Interviewer: A lone tryptophan sits among charged side chains at this site on a DUF465 domain-containing protein from Gammaproteobacteria.

The target sequence is: MGITSHELHKEFPEYKDRIEELKANDMKFSEKLTRYSELDQEIEGLEQRGGPISDDKMHRLKAWRAQLKDELYQTLTNGK

The starting design, a 92-residue minibinder, is: DSDETEKLIRRIIKAINNIKQFKSSIDKQRTQIRNLAKAFHKHEEDGDDDDDEEDDIEIMLTLSIKSLRKAQQILANKEKNLPRLIQKLLSQ

Predicted structure:
């Protein structure tokens, strides 16, 4: 499990405590975080295996991961 | 003594509200999964040239199922803990 990943708390270490609070108490955040984490693992697995995936599909997966991350970040920074 | 009782009551009310929110979210996630499953089967039956969209729907369906399982685990823990808080209040 020594994979480099795009884990949310590693990208936003100053929000670590807020991420933990939201994971336990905010349903929309918890849902998006799970989807983000699973998608990130899928992308990293595909990149390590070099599987037969088109460049277009890889691009769409990475765009989707970026969209989820942006939505999670908006929740972290809204402070509300 | 009355401060501790008030704190316990606040914790119990918050836990009940949070359980309600998680149950509502789980119902919505089940509906989303059913809709994605219908969309997936419709693309299979049409036999379209759009295999990439079917693959994207499959990925969304998989992620949604994993999210539902995680939400169910969180709810189960909250429902396990609520009776303990209630018993603590009643034992005062």
């Amino acid at each position: 499990m020594g994979i480099t990943s795009h884990e949310l708390h590693k990208e936003f270490p100053e929000y670590k405590d807020r991420i933990e609070e939201l994971k336990a108490n905010d349903m929309k955040f918890s849902e998006k975080l799970t989807r983000y984490s699973e998608l990130d693992q899928e992308i990293e697995g595909l990149e390590q295996r070099g599987g037969p995936i088109s460049d277009d599909k890889m691009h769409r997966l990475k765009a989707w991961r970026a969209q989820l991350k942006d939505e999670l970040y908006q929740t972290l920074t809204n402070g509300k | 003594d009355s401060d501790e009782t008030e704190k316990l009551i606040r914790r119990i009310i918050k836990a009940i509200n949070n359980i309600k929110q998680f149950k509502s979210s789980i119902d919505k996630q089940r509906t989303q999964i059913r809709n994605l499953a219908k969309a997936f089967h419709k693309h299979e039956e049409d036999g379209d040239d759009d295999d990439d969209e079917e693959d994207d729907i499959e990925i969304m369906l998989t992620l949604s199922i994993k999210s539902l399982r995680k939400a169910q685990q969180i709810l189960a823990n909250k429902e396990k803990n609520l009776p303990r808080l209630i018993q603590k209040l009643l034992s005062q």

How do they meet?

Designer: The binder's second helix lies across target Trp64, Arg35 and Thr34, while its first helix reaches target Asn25 and Met27. All structures and binding effects here are computed predictions, not measurements.

Interviewer: What does Leu63Phe do to affinity?

Designer: It reduces predicted affinity. Leu63, on the second helix, rests against target Glu38, Leu39 and Trp64. The candidate has no reliable pose, so it is only an inference that the ring is too bulky.

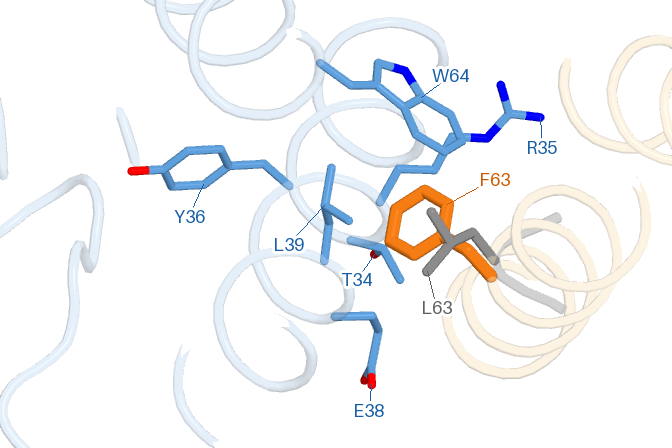
Leu63Phe is overlaid on the earlier pose, with the old side chain gray, the new one orange, and target residues including Glu38, Leu39 and Trp64 blue. Dashes in these pictures mark polar contacts in a single prediction; some don't hold up in repeat predictions, and the text doesn't count them.

Interviewer: How does a candidate with Phe22Tyr and Lys70Thr bind?

Designer: More weakly than the start, by prediction. Phe22 on the first helix touches target Met27, and Lys70 on the second touches target Thr34. Their replacements cannot be placed confidently, and neither can be blamed alone.

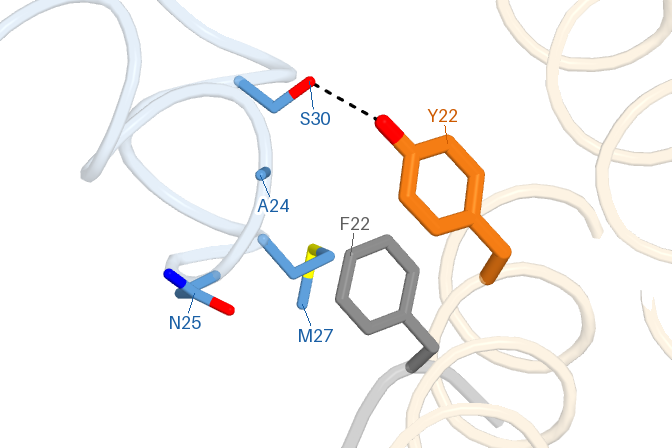
Phe22Tyr is shown with target Ala24, Asn25, Met27 and Ser30.

Interviewer: Which binds more tightly, the start or Lys70Arg with Ala71Val?

Designer: The start is predicted to. There, Lys70 meets target Thr34 and Ala71 has no steady partner. Both mutations add bulk, but without a dependable pose the cause stays open.

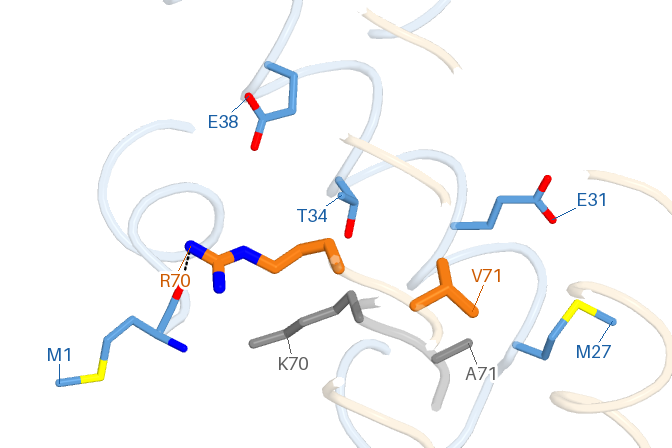
Lys70Arg and Ala71Val appear with target Met27, Glu31 and Thr34.

Interviewer: Is Thr62Arg with Ser67Val beneficial, detrimental or neutral?

Designer: Beneficial in the predictions, so this becomes the working design. Position 62, previously without a steady contact, gains a salt bridge to target Glu42. Val67 keeps serine's contact with target Thr34 and adds Glu31 and Arg35, whose side-chain carbons suit a nonpolar neighbour. Either mutation may outweigh the lost hydrogen bond from binder Gln32 to target Arg35.

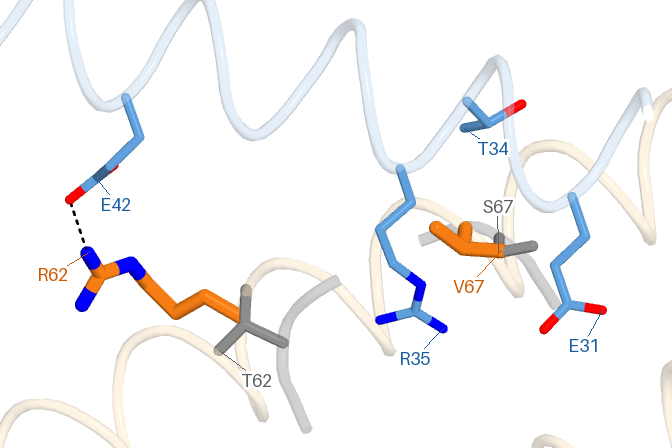
Thr62Arg and Ser67Val are shown with target Glu31, Thr34, Arg35 and Glu42.

Interviewer: With Leu63Val, is binding increased, decreased or unchanged?

Designer: Predicted binding is increased, and valine is kept. It gives up target Leu39 and Trp64, retains Glu38 and picks up Arg35. Given the phenylalanine result, this spot seems to prefer a compact side chain.

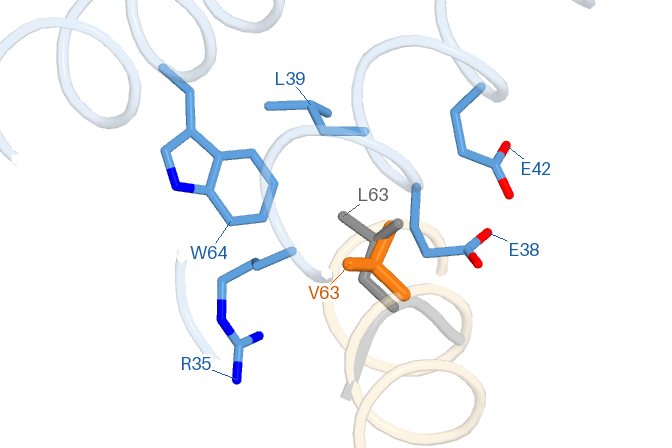
Leu63Val appears with target Arg35, Glu38, Leu39 and Trp64.

Interviewer: What does Asp55Glu do to affinity?

Designer: It leaves computed affinity about the same, so Asp55 stays. Either acid on the second helix forms a salt bridge with target Lys57, although glutamate loses the accompanying packing. The charge probably matters more than the length.

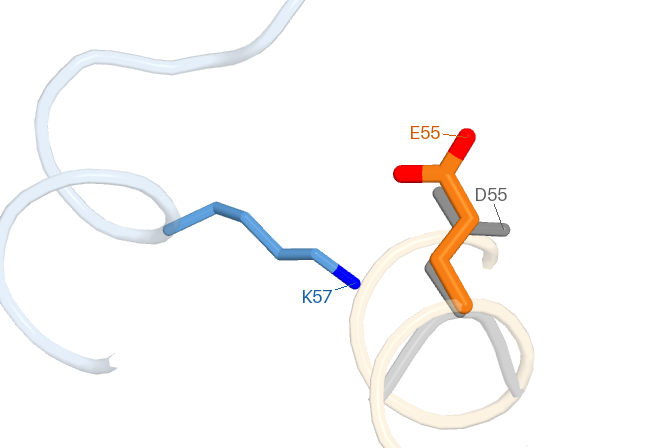
Asp55Glu is shown beside target Lys57.

Interviewer: Describe binding with Asp52Gly and Ile59Arg.

Designer: It is predicted to be weaker, so both are dropped. Glycine loses a faint touch on target Ser54 and Arg60. Arg59 keeps isoleucine's contact with target Leu61 and pairs with Glu42, but brings positive charge near Lys57. Among other shifts, binder Asp56 loses its salt bridge to target Arg60, while binder Lys28 gains one to target Glu31. Repulsion may contribute, though the mutations are not separated.

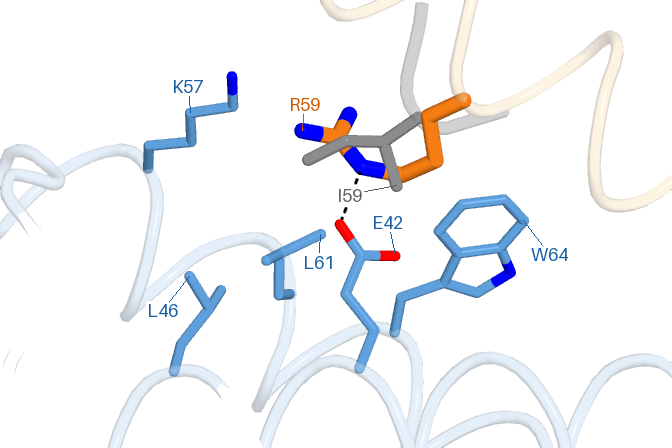
Ile59Arg appears with target Glu42, Lys57 and Leu61.

Interviewer: Which binds more tightly, Ala71Pro or the working design?

Designer: The working design, by a large predicted margin. Ala71 only grazes target Met27, and the candidate has no trustworthy pose. Proline lacks a backbone hydrogen-bond donor and probably disrupts the second helix.

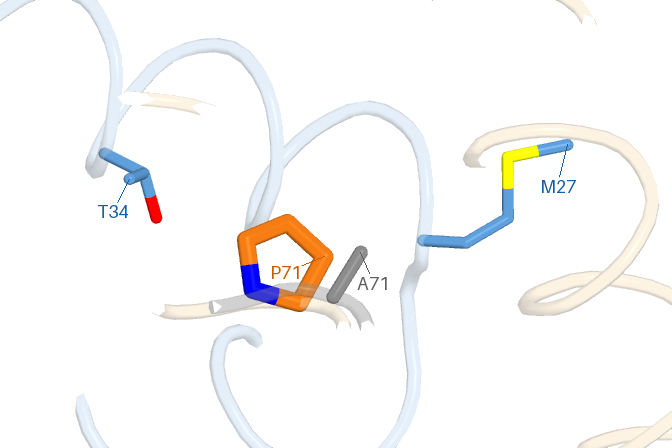
Ala71Pro is shown with target Met27 and Thr34.

Interviewer: What label fits Lys70Ser?

Designer: Beneficial, as modelled, and it carries forward. Lysine leans on target Thr34, whereas serine hydrogen-bonds to it, plausibly a better match for that small polar residue. Binder Gln21 and Phe22 also gain contacts with target Met27 and Ala24 respectively, though some packing on target Glu31 and Trp64 goes.

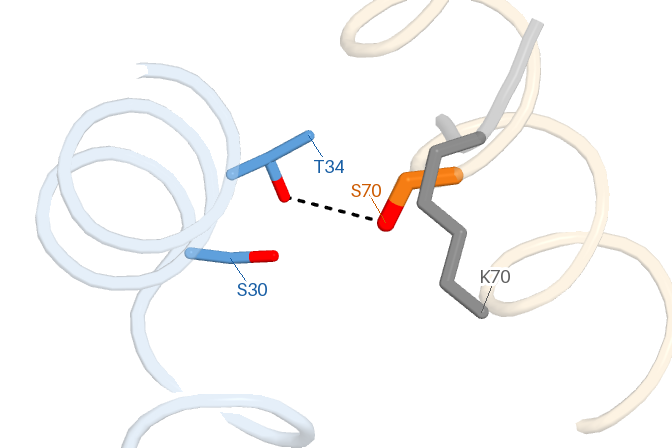
Lys70Ser appears with target Ser30 and Thr34.

Interviewer: How would you classify the effect of Arg69Gln?

Designer: Predicted binding is essentially unchanged, and Arg69 remains. Neither side chain at this second-helix position steadily contacts the target.

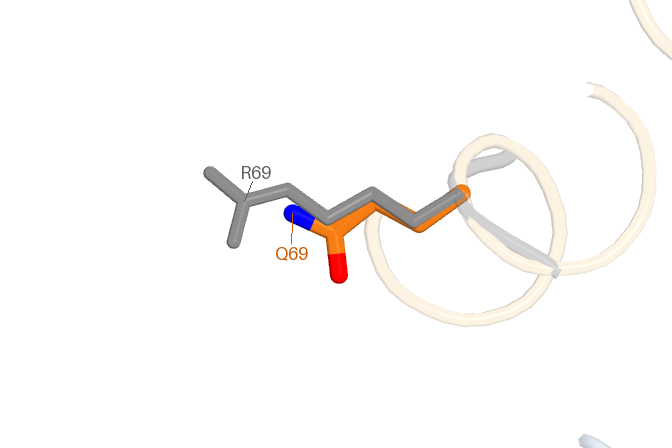
Arg69Gln is shown with no target residue close enough to draw.

Interviewer: What happens to affinity with Lys78Asn?

Designer: It is predicted to rise, and asparagine joins the working design. Lys78, late in the second helix, hydrogen-bonds to target Asn25 and the Ala24 backbone, while asparagine holds no steady contact. However, binder Lys14 now touches target Asn25, and binder Gln21 bonds to the target backbone at Asn25 and Met27. Removing the lysine may let the first helix settle in.

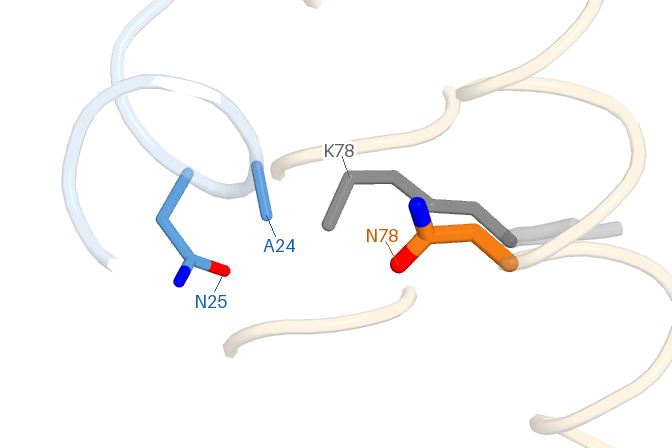
Lys78Asn appears with target Ala24 and Asn25.

Interviewer: How does Ser25Gly with Ile59Thr bind?

Designer: More tightly, the predictions say, and both are kept. On the first helix, glycine loses serine's hydrogen bond to target Glu31 and only brushes Met27. Thr59 trades packing on target Glu42 and Leu61 for a hydrogen bond to Lys57 and contact with Trp64, which suits its mixed polar and nonpolar character. Binder Gln21 and Phe22 spread onto target Asp26, while binder Lys28 loses its salt bridge. Neither mutation earns sole credit.

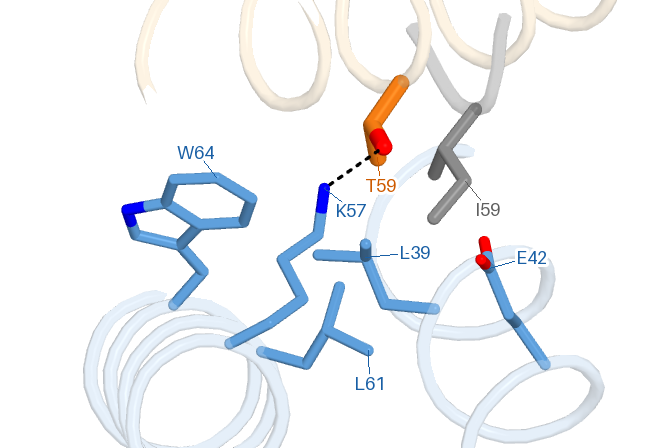
Ile59Thr is shown with target Glu42, Lys57, Leu61 and Trp64.

Interviewer: Between Phe22Asp and the working design, which holds tighter?

Designer: The working design is expected to, by far. Phe22 covers target Ala24 through Met27, plus Ser30. Aspartate yields no reliable pose, perhaps because it removes that broad surface and puts an acid near target Asp26.

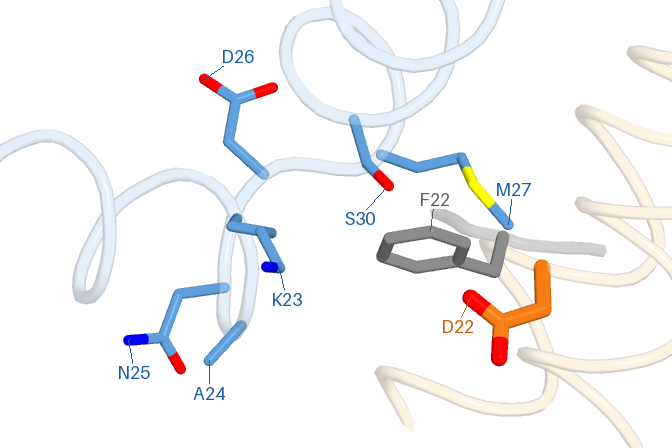
Phe22Asp appears with target Ala24, Asn25, Asp26, Met27 and Ser30.

Interviewer: Choose a label for Gln21Glu with Phe22Leu.

Designer: Strongly detrimental by prediction, so neither is kept. Gln21 bonds to the target backbone at Asn25 and Met27, beside the Phe22 ring. The new contacts are uncertain, but glutamate cannot donate hydrogen bonds as glutamine does, and leucine lacks a flat face. Either loss could matter.

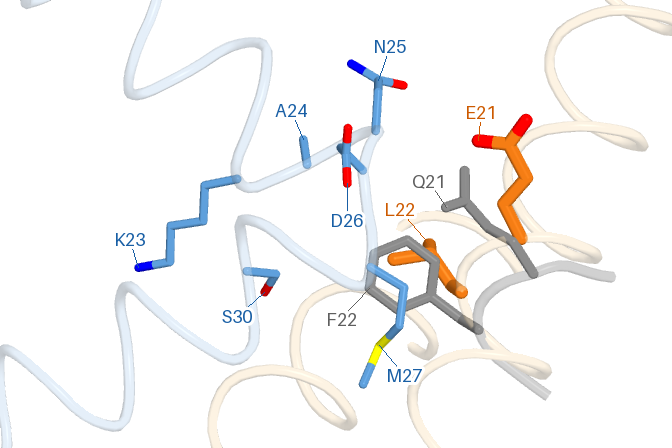
Gln21Glu and Phe22Leu are overlaid on the earlier pose near target Asn25, Asp26 and Met27.

Interviewer: Does Val67Phe increase binding, decrease it or leave it unchanged?

Designer: It decreases modelled binding, so valine stays. The ring keeps target Glu31 and Thr34 and reaches Met27 and Ser30, but leaves Arg35. Binder Ala71 also loses target Met27, and binder Phe22 loses target Asn25, suggesting that the extra bulk displaces its neighbours.

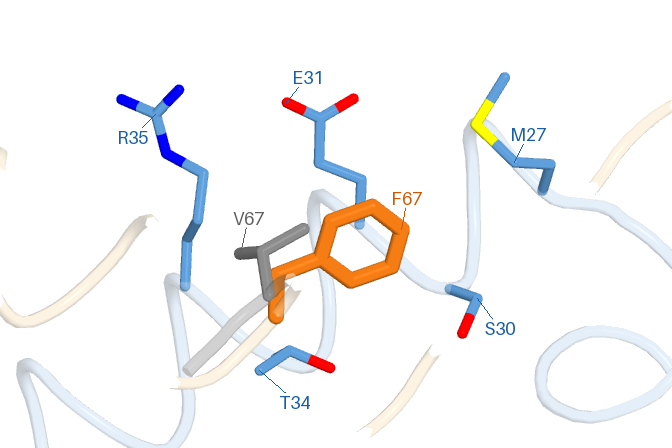
Val67Phe is shown with target Met27, Ser30, Glu31, Thr34 and Arg35.

Interviewer: What does Lys66Glu do to affinity?

Designer: Predicted affinity hardly moves, and Lys66 stays. Glutamate replaces a salt bridge to target Glu38 with a like-charge approach, while still touching that residue and adding Thr34. The contacts do not readily explain this tolerance.

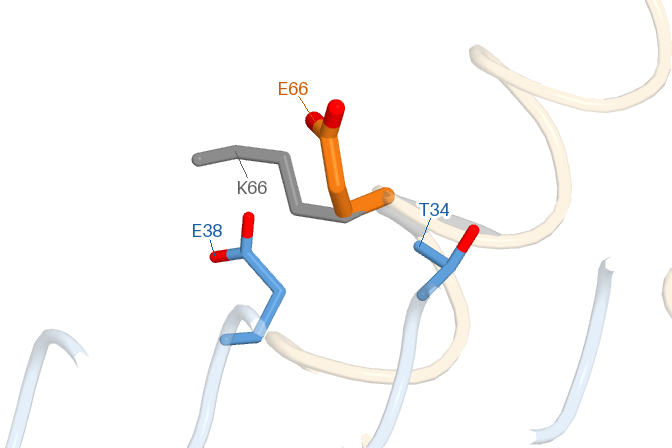
Lys66Glu appears with target Thr34 and Glu38.

Interviewer: How does Asn78Asp bind compared with the working design?

Designer: Far more weakly in the predictions, so it is dropped. Asn78 now just skims target Ala24, and the candidate cannot be placed with confidence. Since the two side chains are similar in size, negative charge is the likely problem.

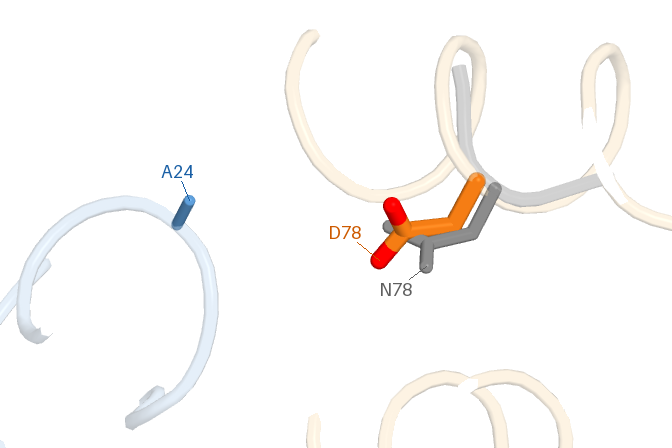
Asn78Asp is overlaid on the earlier pose beside target Ala24.

Interviewer: Which binds more tightly, Asp52Asn with Met60Gln or the working design?

Designer: Neither; they look about equivalent as computed, so the working design stands. Asn52 keeps contact with target Arg60 and removes a like charge near target Asp56. Gln60 only grazes target Arg35 and Trp64, whereas methionine rests on the tryptophan. The effects may cancel, or both may be small.

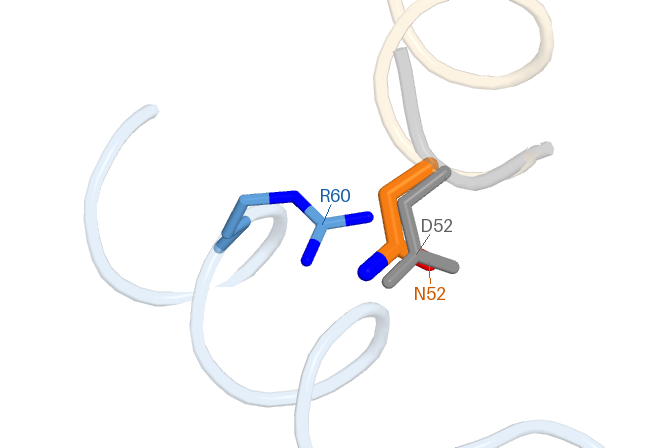
Asp52Asn is shown beside target Arg60.

Interviewer: Which design is best overall?

Designer: The one carrying Ser25Gly, Ile59Thr, Thr62Arg, Leu63Val, Ser67Val, Lys70Ser and Lys78Asn. It is predicted to bind far better than the start, with a confidently modelled interface.

Its sequence is: DSDETEKLIRRIIKAINNIKQFKSGIDKQRTQIRNLAKAFHKHEEDGDDDDDEEDDIETMLRVSIKVLRSAQQILANNEKNLPRLIQKLLSQ

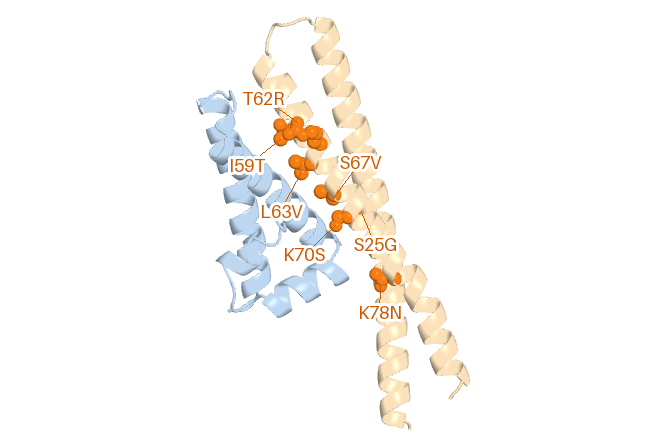
The final complex shows the target in pale blue and the binder in pale orange, with side chains that differ from the start as orange spheres.

Interviewer: What does this target want from a binder?

Designer: On the binder's first helix, the predictions favor an amide at 21 for the target backbone and phenylalanine at 22 across target Ala24 to Met27. On the second, they favor compact valines at 63 and 67 around target Arg35, serine at 70 for target Thr34, and neutral asparagine at 78.

The favored design also sets binder Asp55 and Asp56 against target Lys57 and Arg60, binder Arg62 against target Glu42, and binder Thr59 and Met60 against target Trp64. Gly25, Thr59, Arg62 and Val67 each arrive in a pair of mutations, so their individual gains are uncertain. The predictions argue against phenylalanine at binder positions 63 or 67, aspartate at 22 or 78, and proline at 71.